The target was a DUF7344 domain-containing protein from Halobacteriales.

Target sequence: MLDTDAVFDVLAVRRRRYVLYALLEADGGLALADLAGLIAAAEASRPITAVAGACRRVAADLARTHLPALDREGLVEYDREREHASLADGHDRATSYLELASRYERPPTAATQGDTEPGR

Starting minibinder sequence: MSPEEIAERVAEKTDGDVEKFRELFEEELKKAGYDAEVTDDDVITALMYVQAKELGIGTPSSSFFRRLEKLPN

Backbone model:
């Protein structure tokens, strides 16, 4: 069971927030490479095609550190063999807090919300 | 005054303006004797904390701004 302290510790890390944002928009999860591309592009504010080197570094970081941590906390199901991540049933505990954070940053897959963010 | 209390006061004064919040939060932390280097993650977690408290949905029970409480030598 994920408690409030654990939620804030997880969500204090940008790439973990960005993983969750991306997976909330995906139907059935994302391949590691696709997830890494979305995050690298968002971090650079550039198209995915312009960030190929960064994509590889992000994918390695996600696979080594963030996806295992998110899986351990029950937020993400990370299949290392298939290199695939999807939301786990436990993600609901974090979703309300993640939505609060989304008001103040530009999530990788929320381009239309960026134009209408009420917090300016 | 704790970093949490500073975040609450600053958020009220800046009314959701993230860049004004960052600037004032860093200034108020420095005035209170804390490390003034505020990262993007610090800003997001501070604003998330304040919103969660205002909505009454639960906030951390321990000091989650532990990094910012470290005093300079």
């Amino acid at each position: 069971m994920l408690d409030t302290d654990a939620v804030f510790d997880v969500l204090a890390v940008r790439r973990r927030r960005y993983v969750l944002y991306a997976l909330l928009e995906a139907d059935g999860g994302l391949a590691l490479a696709d997830l890494a591309g979305l995050i690298a592009a968002a971090e650079a504010s550039r198209p995915i095609t312009a960030v190929a080197g960064a994509c590889r570094r992000v994918a390695a970081d996600l696979a080594r550190t963030h996806l295992p941590a998110l899986d351990r906390e029950g937020l993400v199901e990370y299949d290392r063999e298939r290199e695939h991540a999807s939301l786990a049933d436990g993600h609901d505990r974090a979703t309300s807090y993640l939505e609060l954070a989304s008001r103040y940053e530009r999530p990788p897959t929320a381009a239309t919300q960026g134009d209408t963010e009420p917090g300016r | 005054m704790s970093p949490e209390e500073i975040a609450e006061r600053v958020a009220e004064k800046t009314d959701g303006d993230v860049e004004k919040f960052r600037e004032l939060f860093e200034e108020e932390l420095k005035k209170a004797g804390y490390d003034a280097e505020v990262t993007d993650d610090d800003v997001i977690t501070a604003l998330m904390y304040v919103q969660a408290k205002e909505l009454g949905i639960g906030t951390p029970s321990s000091s989650f701004f532990r990094r910012l409480e470290k005093l300079p030598n």

All structures here were modeled rather than measured, so every effect on binding should be read as a prediction.

The first round combined Asp17Ala, Thr45Leu and Leu47Tyr, and the predicted binding call was a large loss. Binder position 17, in a loop, had no stable target contact either way. In helix 3, the larger Leu45 and Tyr47 kept their predecessors' partners, target Ala12 and Tyr104 respectively. However, binder Asp41 lost its packing and backbone hydrogen bond with target Arg14, and binder Gln51 stopped packing against Tyr104. The added bulk may have unseated the helix. The starting sequence remained the working design.

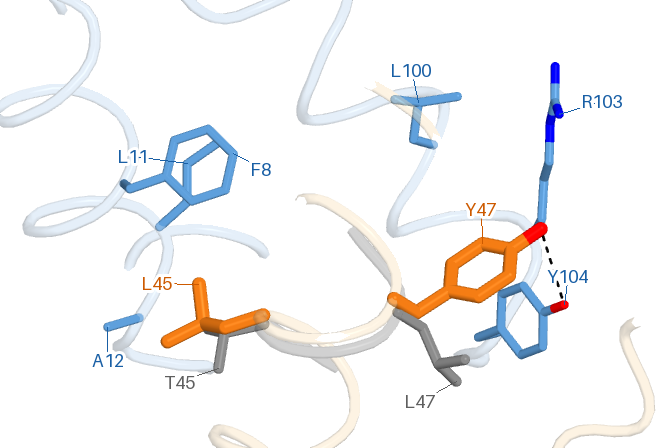
Thr45Leu and Leu47Tyr are shown near target Ala12 and Tyr104, with old side chains gray, new ones orange and target residues blue. In every panel, a dashed line is a polar contact in that particular model; the discussion ignores those that don't recur across predictions.

Next came Asp41Val alone, which the calculations indicated disfavored complex formation. The aspartate, in helix 3, had lain against target Ala12, Val13 and Arg14, hydrogen-bonded to the Arg14 backbone and formed a salt bridge with Arg17. Valine retained only the Ala12 contact. An uncharged hydrocarbon could replace neither polar interaction, which probably explained the loss, and Asp41 stayed.

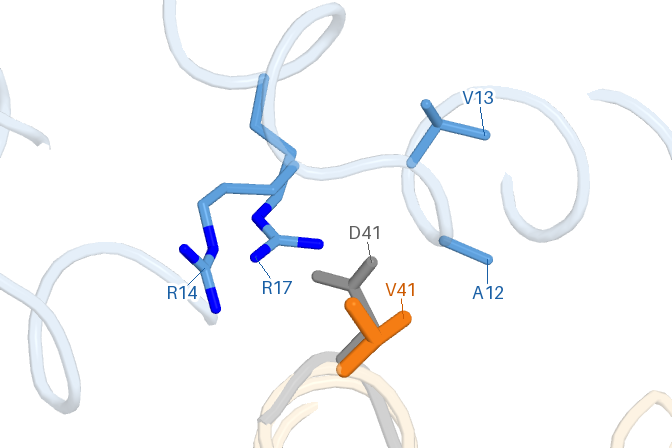
Asp41Val is shown with target Ala12, Val13, Arg14 and Arg17.

Variant Leu47Met behaved in the model as a binder roughly equivalent to the working design. Both side chains packed against target Tyr104, suggesting that either flexible hydrophobic residue could cover the aromatic ring. Leucine was retained.

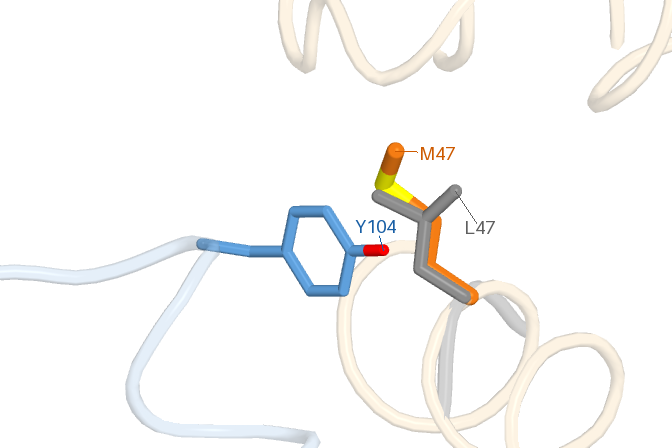
Leu47Met is shown beside target Tyr104.

Following Gln51Ile, Gly58Lys and Lys70Arg, predicted affinity fell sharply. Binder Gln51, in helix 3, had packed against target Leu100 and Tyr104 and hydrogen-bonded to Arg103 and Tyr104. Isoleucine, lacking the amide, kept only Leu100. In the following loop, Lys58 preserved the backbone hydrogen bond to target Tyr97 and reached Thr4, while position 70 stayed clear of the target. Binder Ser62 and Ser63 found new contacts, but Met48, Ala52 and Leu55 lost packing against target Leu11, Tyr97 and Leu100 respectively. Helix 3 appeared to have loosened, and the set was dropped.

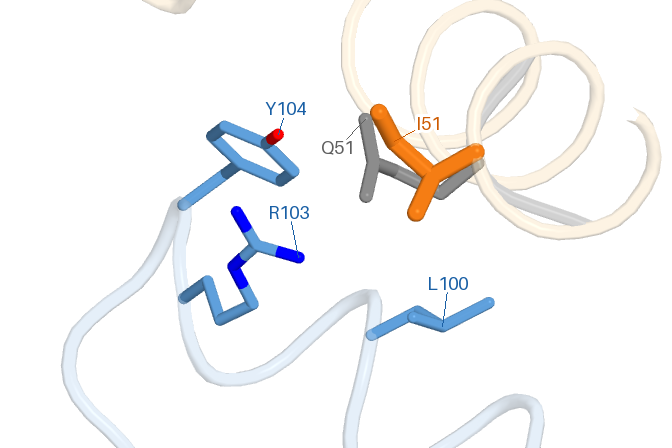
Gln51Ile is shown with target Leu100, Arg103 and Tyr104.

Lys13Glu was worth a look because it reversed a charge, and it left predicted binding about where it was. Neither residue at this helix 1 position made a lasting target contact, so the charge probably mattered little. The change was not adopted.

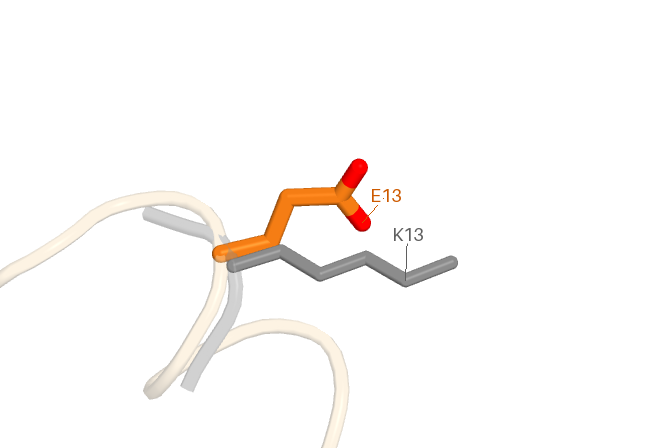
Lys13Glu is shown with no target residue close enough to draw.

In the variant carrying Ile44Leu, Gln51Ile and Thr59Asp, computed recognition of the target was much poorer. Binder Ile44 had nestled in helix 3 against target Arg17, Ala101, Tyr104 and Glu105, Gln51 had supplied its hydrogen bonds, and loop residue Thr59 had merely grazed target Thr4. The variant could not be placed reliably on the target, so its new contacts were unknown. Gln51Ile had now appeared in two unfavorable sets, though never alone. The working design stood.

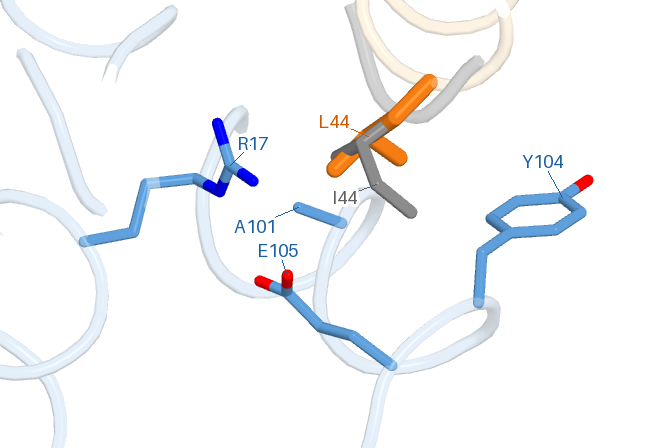
Ile44Leu is shown with target Arg17, Ala101, Tyr104 and Glu105.

For Ser63Arg, the predicted binding call was essentially no change. Serine in helix 4 had no consistent partner on the target, and the longer, positively charged arginine found none either. Serine was kept.

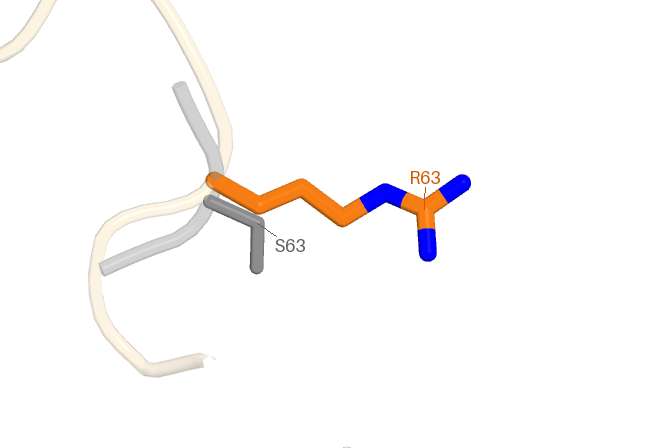
Ser63Arg is shown without any target residue in drawing range.

The next round joined Tyr49Val, Leu55Glu and Ile57His, which the calculations indicated strongly disfavored complex formation. In helix 3, position 49 lost its faint touch on target Phe8, and Glu55 only brushed Leu100, where leucine had packed. Loop residue Ile57 had rested on target Tyr97 and hydrogen-bonded to it through the backbone, whereas histidine hardly reached it. Binder Gly58 also lost its bond to Tyr97, and Gln51 its packing on Tyr104, although Ser63 gained a backbone bond to target Asp9. Weaker hydrophobic cover around Tyr97 was a plausible cause, and none of the changes was carried forward.

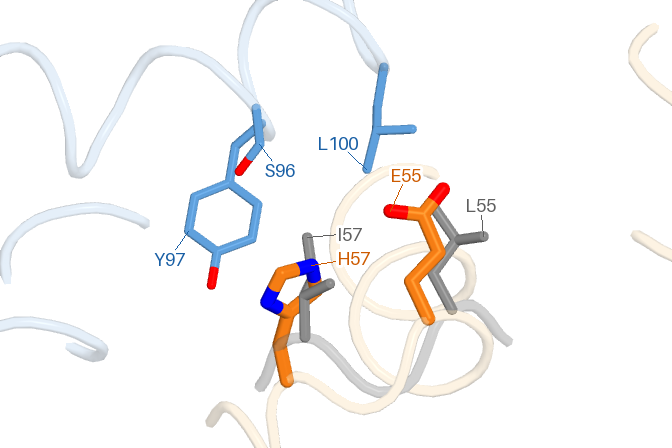
Ile57His and Leu55Glu are shown near target Ser96, Tyr97 and Leu100.

The variant with Val18Lys, Leu55Glu and Phe64Thr behaved as an improved binder in the predictions. Lys18, in helix 2, kept valine's packing against target Tyr104 and added a hydrogen bond to its backbone. This time Glu55 traded the Leu100 contact for a salt bridge with target Arg103. In helix 4, the smaller Thr64 only skimmed target Phe8, against which phenylalanine had packed. Elsewhere, binder Ile57 reached target Ser96, Ser62 hydrogen-bonded to Asp5, and Arg66 paired with Asp9. The new polar contacts may have outweighed the lost packing, though no change could be credited individually. This became the working design.

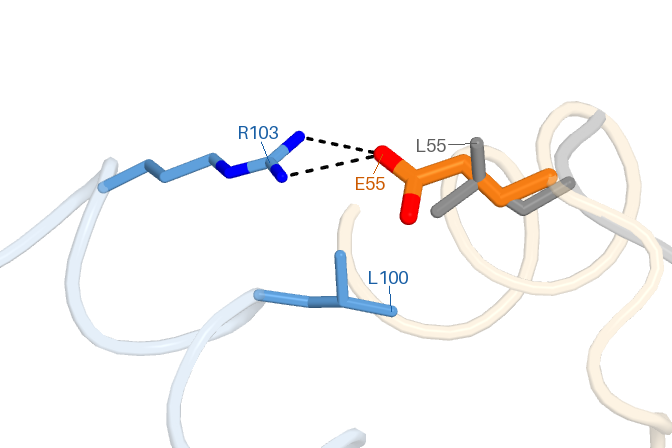
Leu55Glu is shown with target Leu100 and Arg103.

After Glu19Asp, Phe25Tyr and Ile57Leu, predicted affinity rose relative to that design. The two helix 2 positions had no stable target contacts before or after. Leu57 still packed on target Tyr97 but gave up the backbone bond to it and the contact with Ser96. Binder Met48 gained packing on target Leu100 and Thr64 on Phe8, while the recent Ser62 and Arg66 interactions disappeared. This mixed exchange did not clearly explain the gain. All three changes entered the working design.

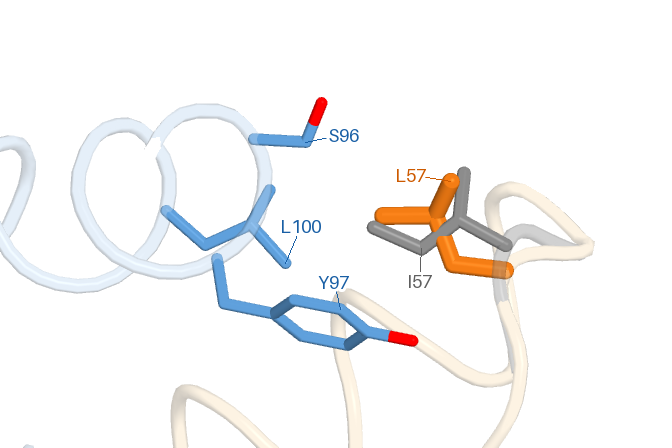
Ile57Leu is shown near target Ser96, Tyr97 and Leu100.

The combination of Met48Gln, Ala52Thr and Thr64Ile merited a look because it greatly impaired predicted binding. Binder Met48, in helix 3, had occupied a hydrophobic patch including target Phe8, Leu11, Leu100 and Ala101. Glutamine packed on Phe8, Tyr97 and Leu100 and hydrogen-bonded to the Tyr97 backbone, but lost Leu11 and Ala101. Position 52 shifted from Tyr97 to Phe8, which position 64 continued to contact. Binder Gln51 and Glu55 both let go of target Arg103. Burying a polar amide among hydrocarbons may have been costly, although its effect was not isolated. The set was discarded.

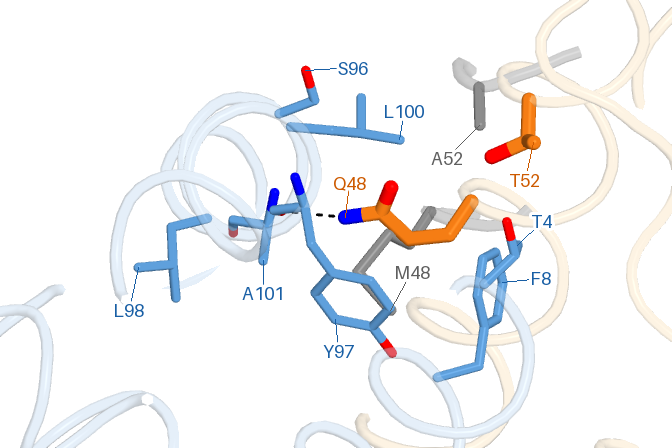
Met48Gln and Ala52Thr are shown among target Phe8, Tyr97, Leu100 and Ala101.

In the Ala11Phe, Arg22Gln and Gln51Glu variant, modeled recognition of the target was intact, with no clear gain. Phe11, in helix 1, just reached target Tyr104, and position 22, in helix 2, remained out of contact. Glu51 kept glutamine's packing on target Leu100 and Tyr104, turned the Arg103 hydrogen bond into a salt bridge and hydrogen-bonded to Tyr104. Binder Asp40, however, came near the like-charged target Glu105, perhaps offsetting any benefit. The working design was unchanged.

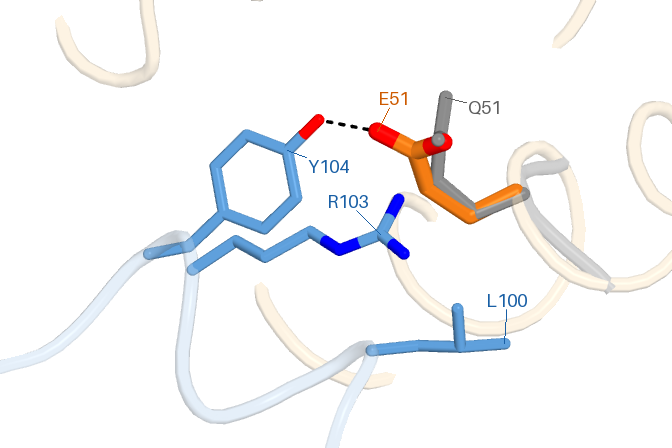
Gln51Glu is shown with target Leu100, Arg103 and Tyr104.

For Asp42Gly, the predicted binding call was a gain. Neither residue at this helix 3 position held a target contact, so the effect was presumably indirect. Binder Gln51 regained its hydrogen bond to target Tyr104, Thr64 moved from target Phe8 to pack against and hydrogen-bond with Asp5, and Pro60 left target Thr4. Removing a negative charge near a largely acidic target, or adding backbone freedom, may have helped, but the contacts did not settle the cause. Gly42 joined the working design.

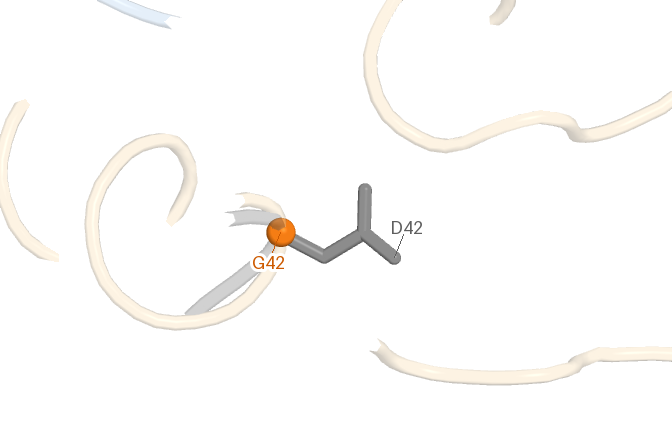
Asp42Gly is shown with no target residue near enough to appear.

For Glu55Lys, the calculations indicated a roughly neutral effect on complex formation. The salt bridge with target Arg103 gave way to neighboring positive charges, but lysine packed against target Leu100, and binder Ile44 gained contact with Glu105. The extra packing may have compensated, and the salt bridge appeared dispensable. Glu55 was retained.

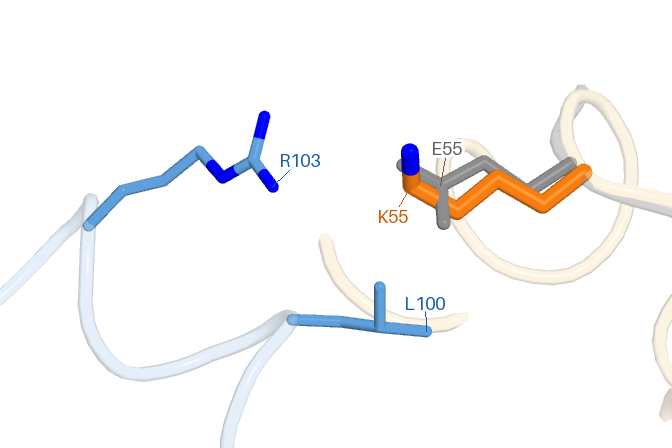
Glu55Lys is shown beside target Leu100 and Arg103.

Variant Pro60Tyr behaved in the model as a severely compromised binder. The proline, in the loop before helix 4, had packed against target Asp5 and Phe8, whereas tyrosine lay against Thr4 and Asp5. Binder Met48 lost target Leu100, Gln51 its hydrogen bond to Tyr104, and Leu68 its packing on Asp9. Such scattered losses suggested that a bulkier, less rigid loop had shifted the binder. Proline stayed.

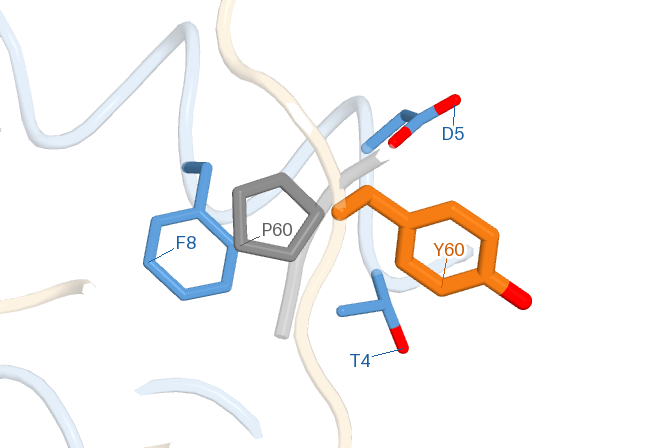
Pro60Tyr is shown with target Thr4, Asp5 and Phe8.

Following Pro60Phe, predicted affinity also dropped steeply against the working design. Phenylalanine kept both of proline's partners, target Asp5 and Phe8, so the contacts offered no explanation. Together, the two aromatic substitutions suggested that proline's compact shape or its restraint of the backbone mattered more than which residues it touched. This change was also set aside.

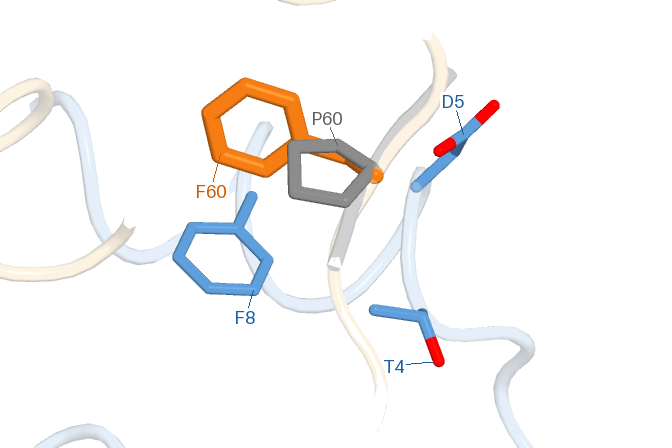
Pro60Phe is shown with target Thr4, Asp5 and Phe8.

Met48Phe deserved a look because it impaired predicted binding, though less severely. Phenylalanine kept methionine's contacts with target Phe8, Leu11 and Leu100 and exchanged Tyr97 for Ala101, which binder Ile44 then lost. A rigid ring probably fitted this patch less well than a pliable chain, so methionine remained.

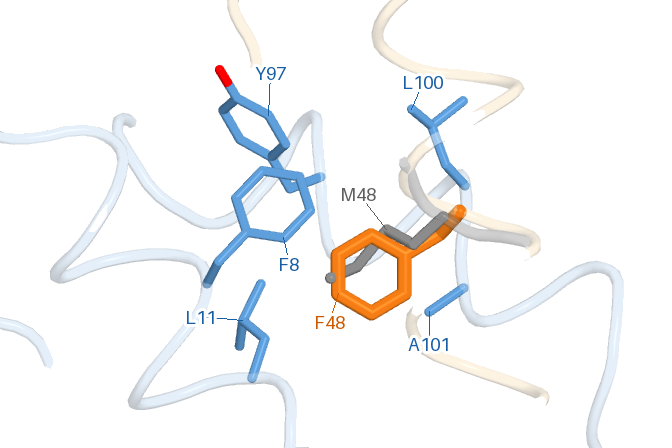
Met48Phe is shown among target Phe8, Leu11, Tyr97, Leu100 and Ala101.

The best design overall emerged from the Asp42Gly round and carried Val18Lys, Glu19Asp, Phe25Tyr, Asp42Gly, Leu55Glu, Ile57Leu and Phe64Thr. It was predicted to bind far better than the starting design, with a confidently modeled interface.

Final sequence: MSPEEIAERVAEKTDGDKDKFRELYEEELKKAGYDAEVTDDGVITALMYVQAKEEGLGTPSSSTFRRLEKLPN

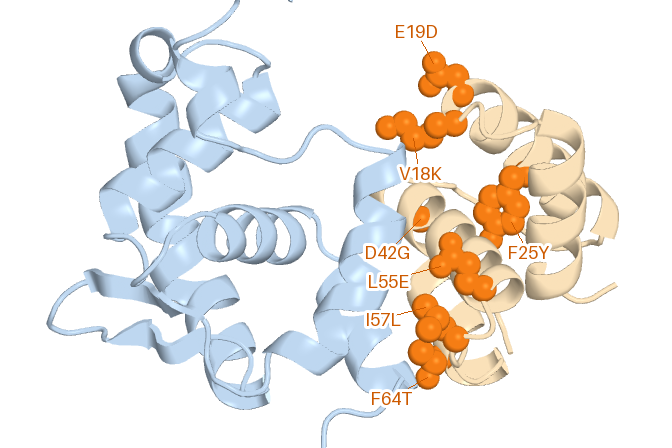
The final complex is shown with the target pale blue, the binder pale orange and side chains differing from the start as orange spheres.

The predictions favored a binder that laid helix 3 across the target's hydrophobic surface of Phe8, Leu11, Tyr97, Leu100, Ala101 and Tyr104. Binder position 48 suited flexible, nonpolar methionine, and position 47 accepted leucine or methionine. Ile44, Ala52 and Leu57 extended the packing, although their individual roles were not isolated.

Around that center, the models favored an aspartate at binder position 41 for target Arg14 and Arg17, and glutamine or glutamate at 51 for Arg103 and Tyr104. Position 55 tolerated either charge, Lys18 bonded to the Tyr104 backbone, and glycine was preferred to aspartate at 42. In the loop, Pro60 mattered, and Gly58 bonded to target Tyr97. Beyond it, binder Ser61 and Thr64 hydrogen-bonded to target Asp5, Arg67 paired with Asp9, and Leu68 packed against Phe8, Asp9 and Ala12.

The clearest things to avoid were aromatic residues at binder position 60, phenylalanine at 48 and valine at 41. Added bulk at 45 and 47, glutamine at 48, isoleucine at 51 and histidine at 57 also warranted caution, though they were predicted to weaken binding only in combination with other changes and were never tried alone.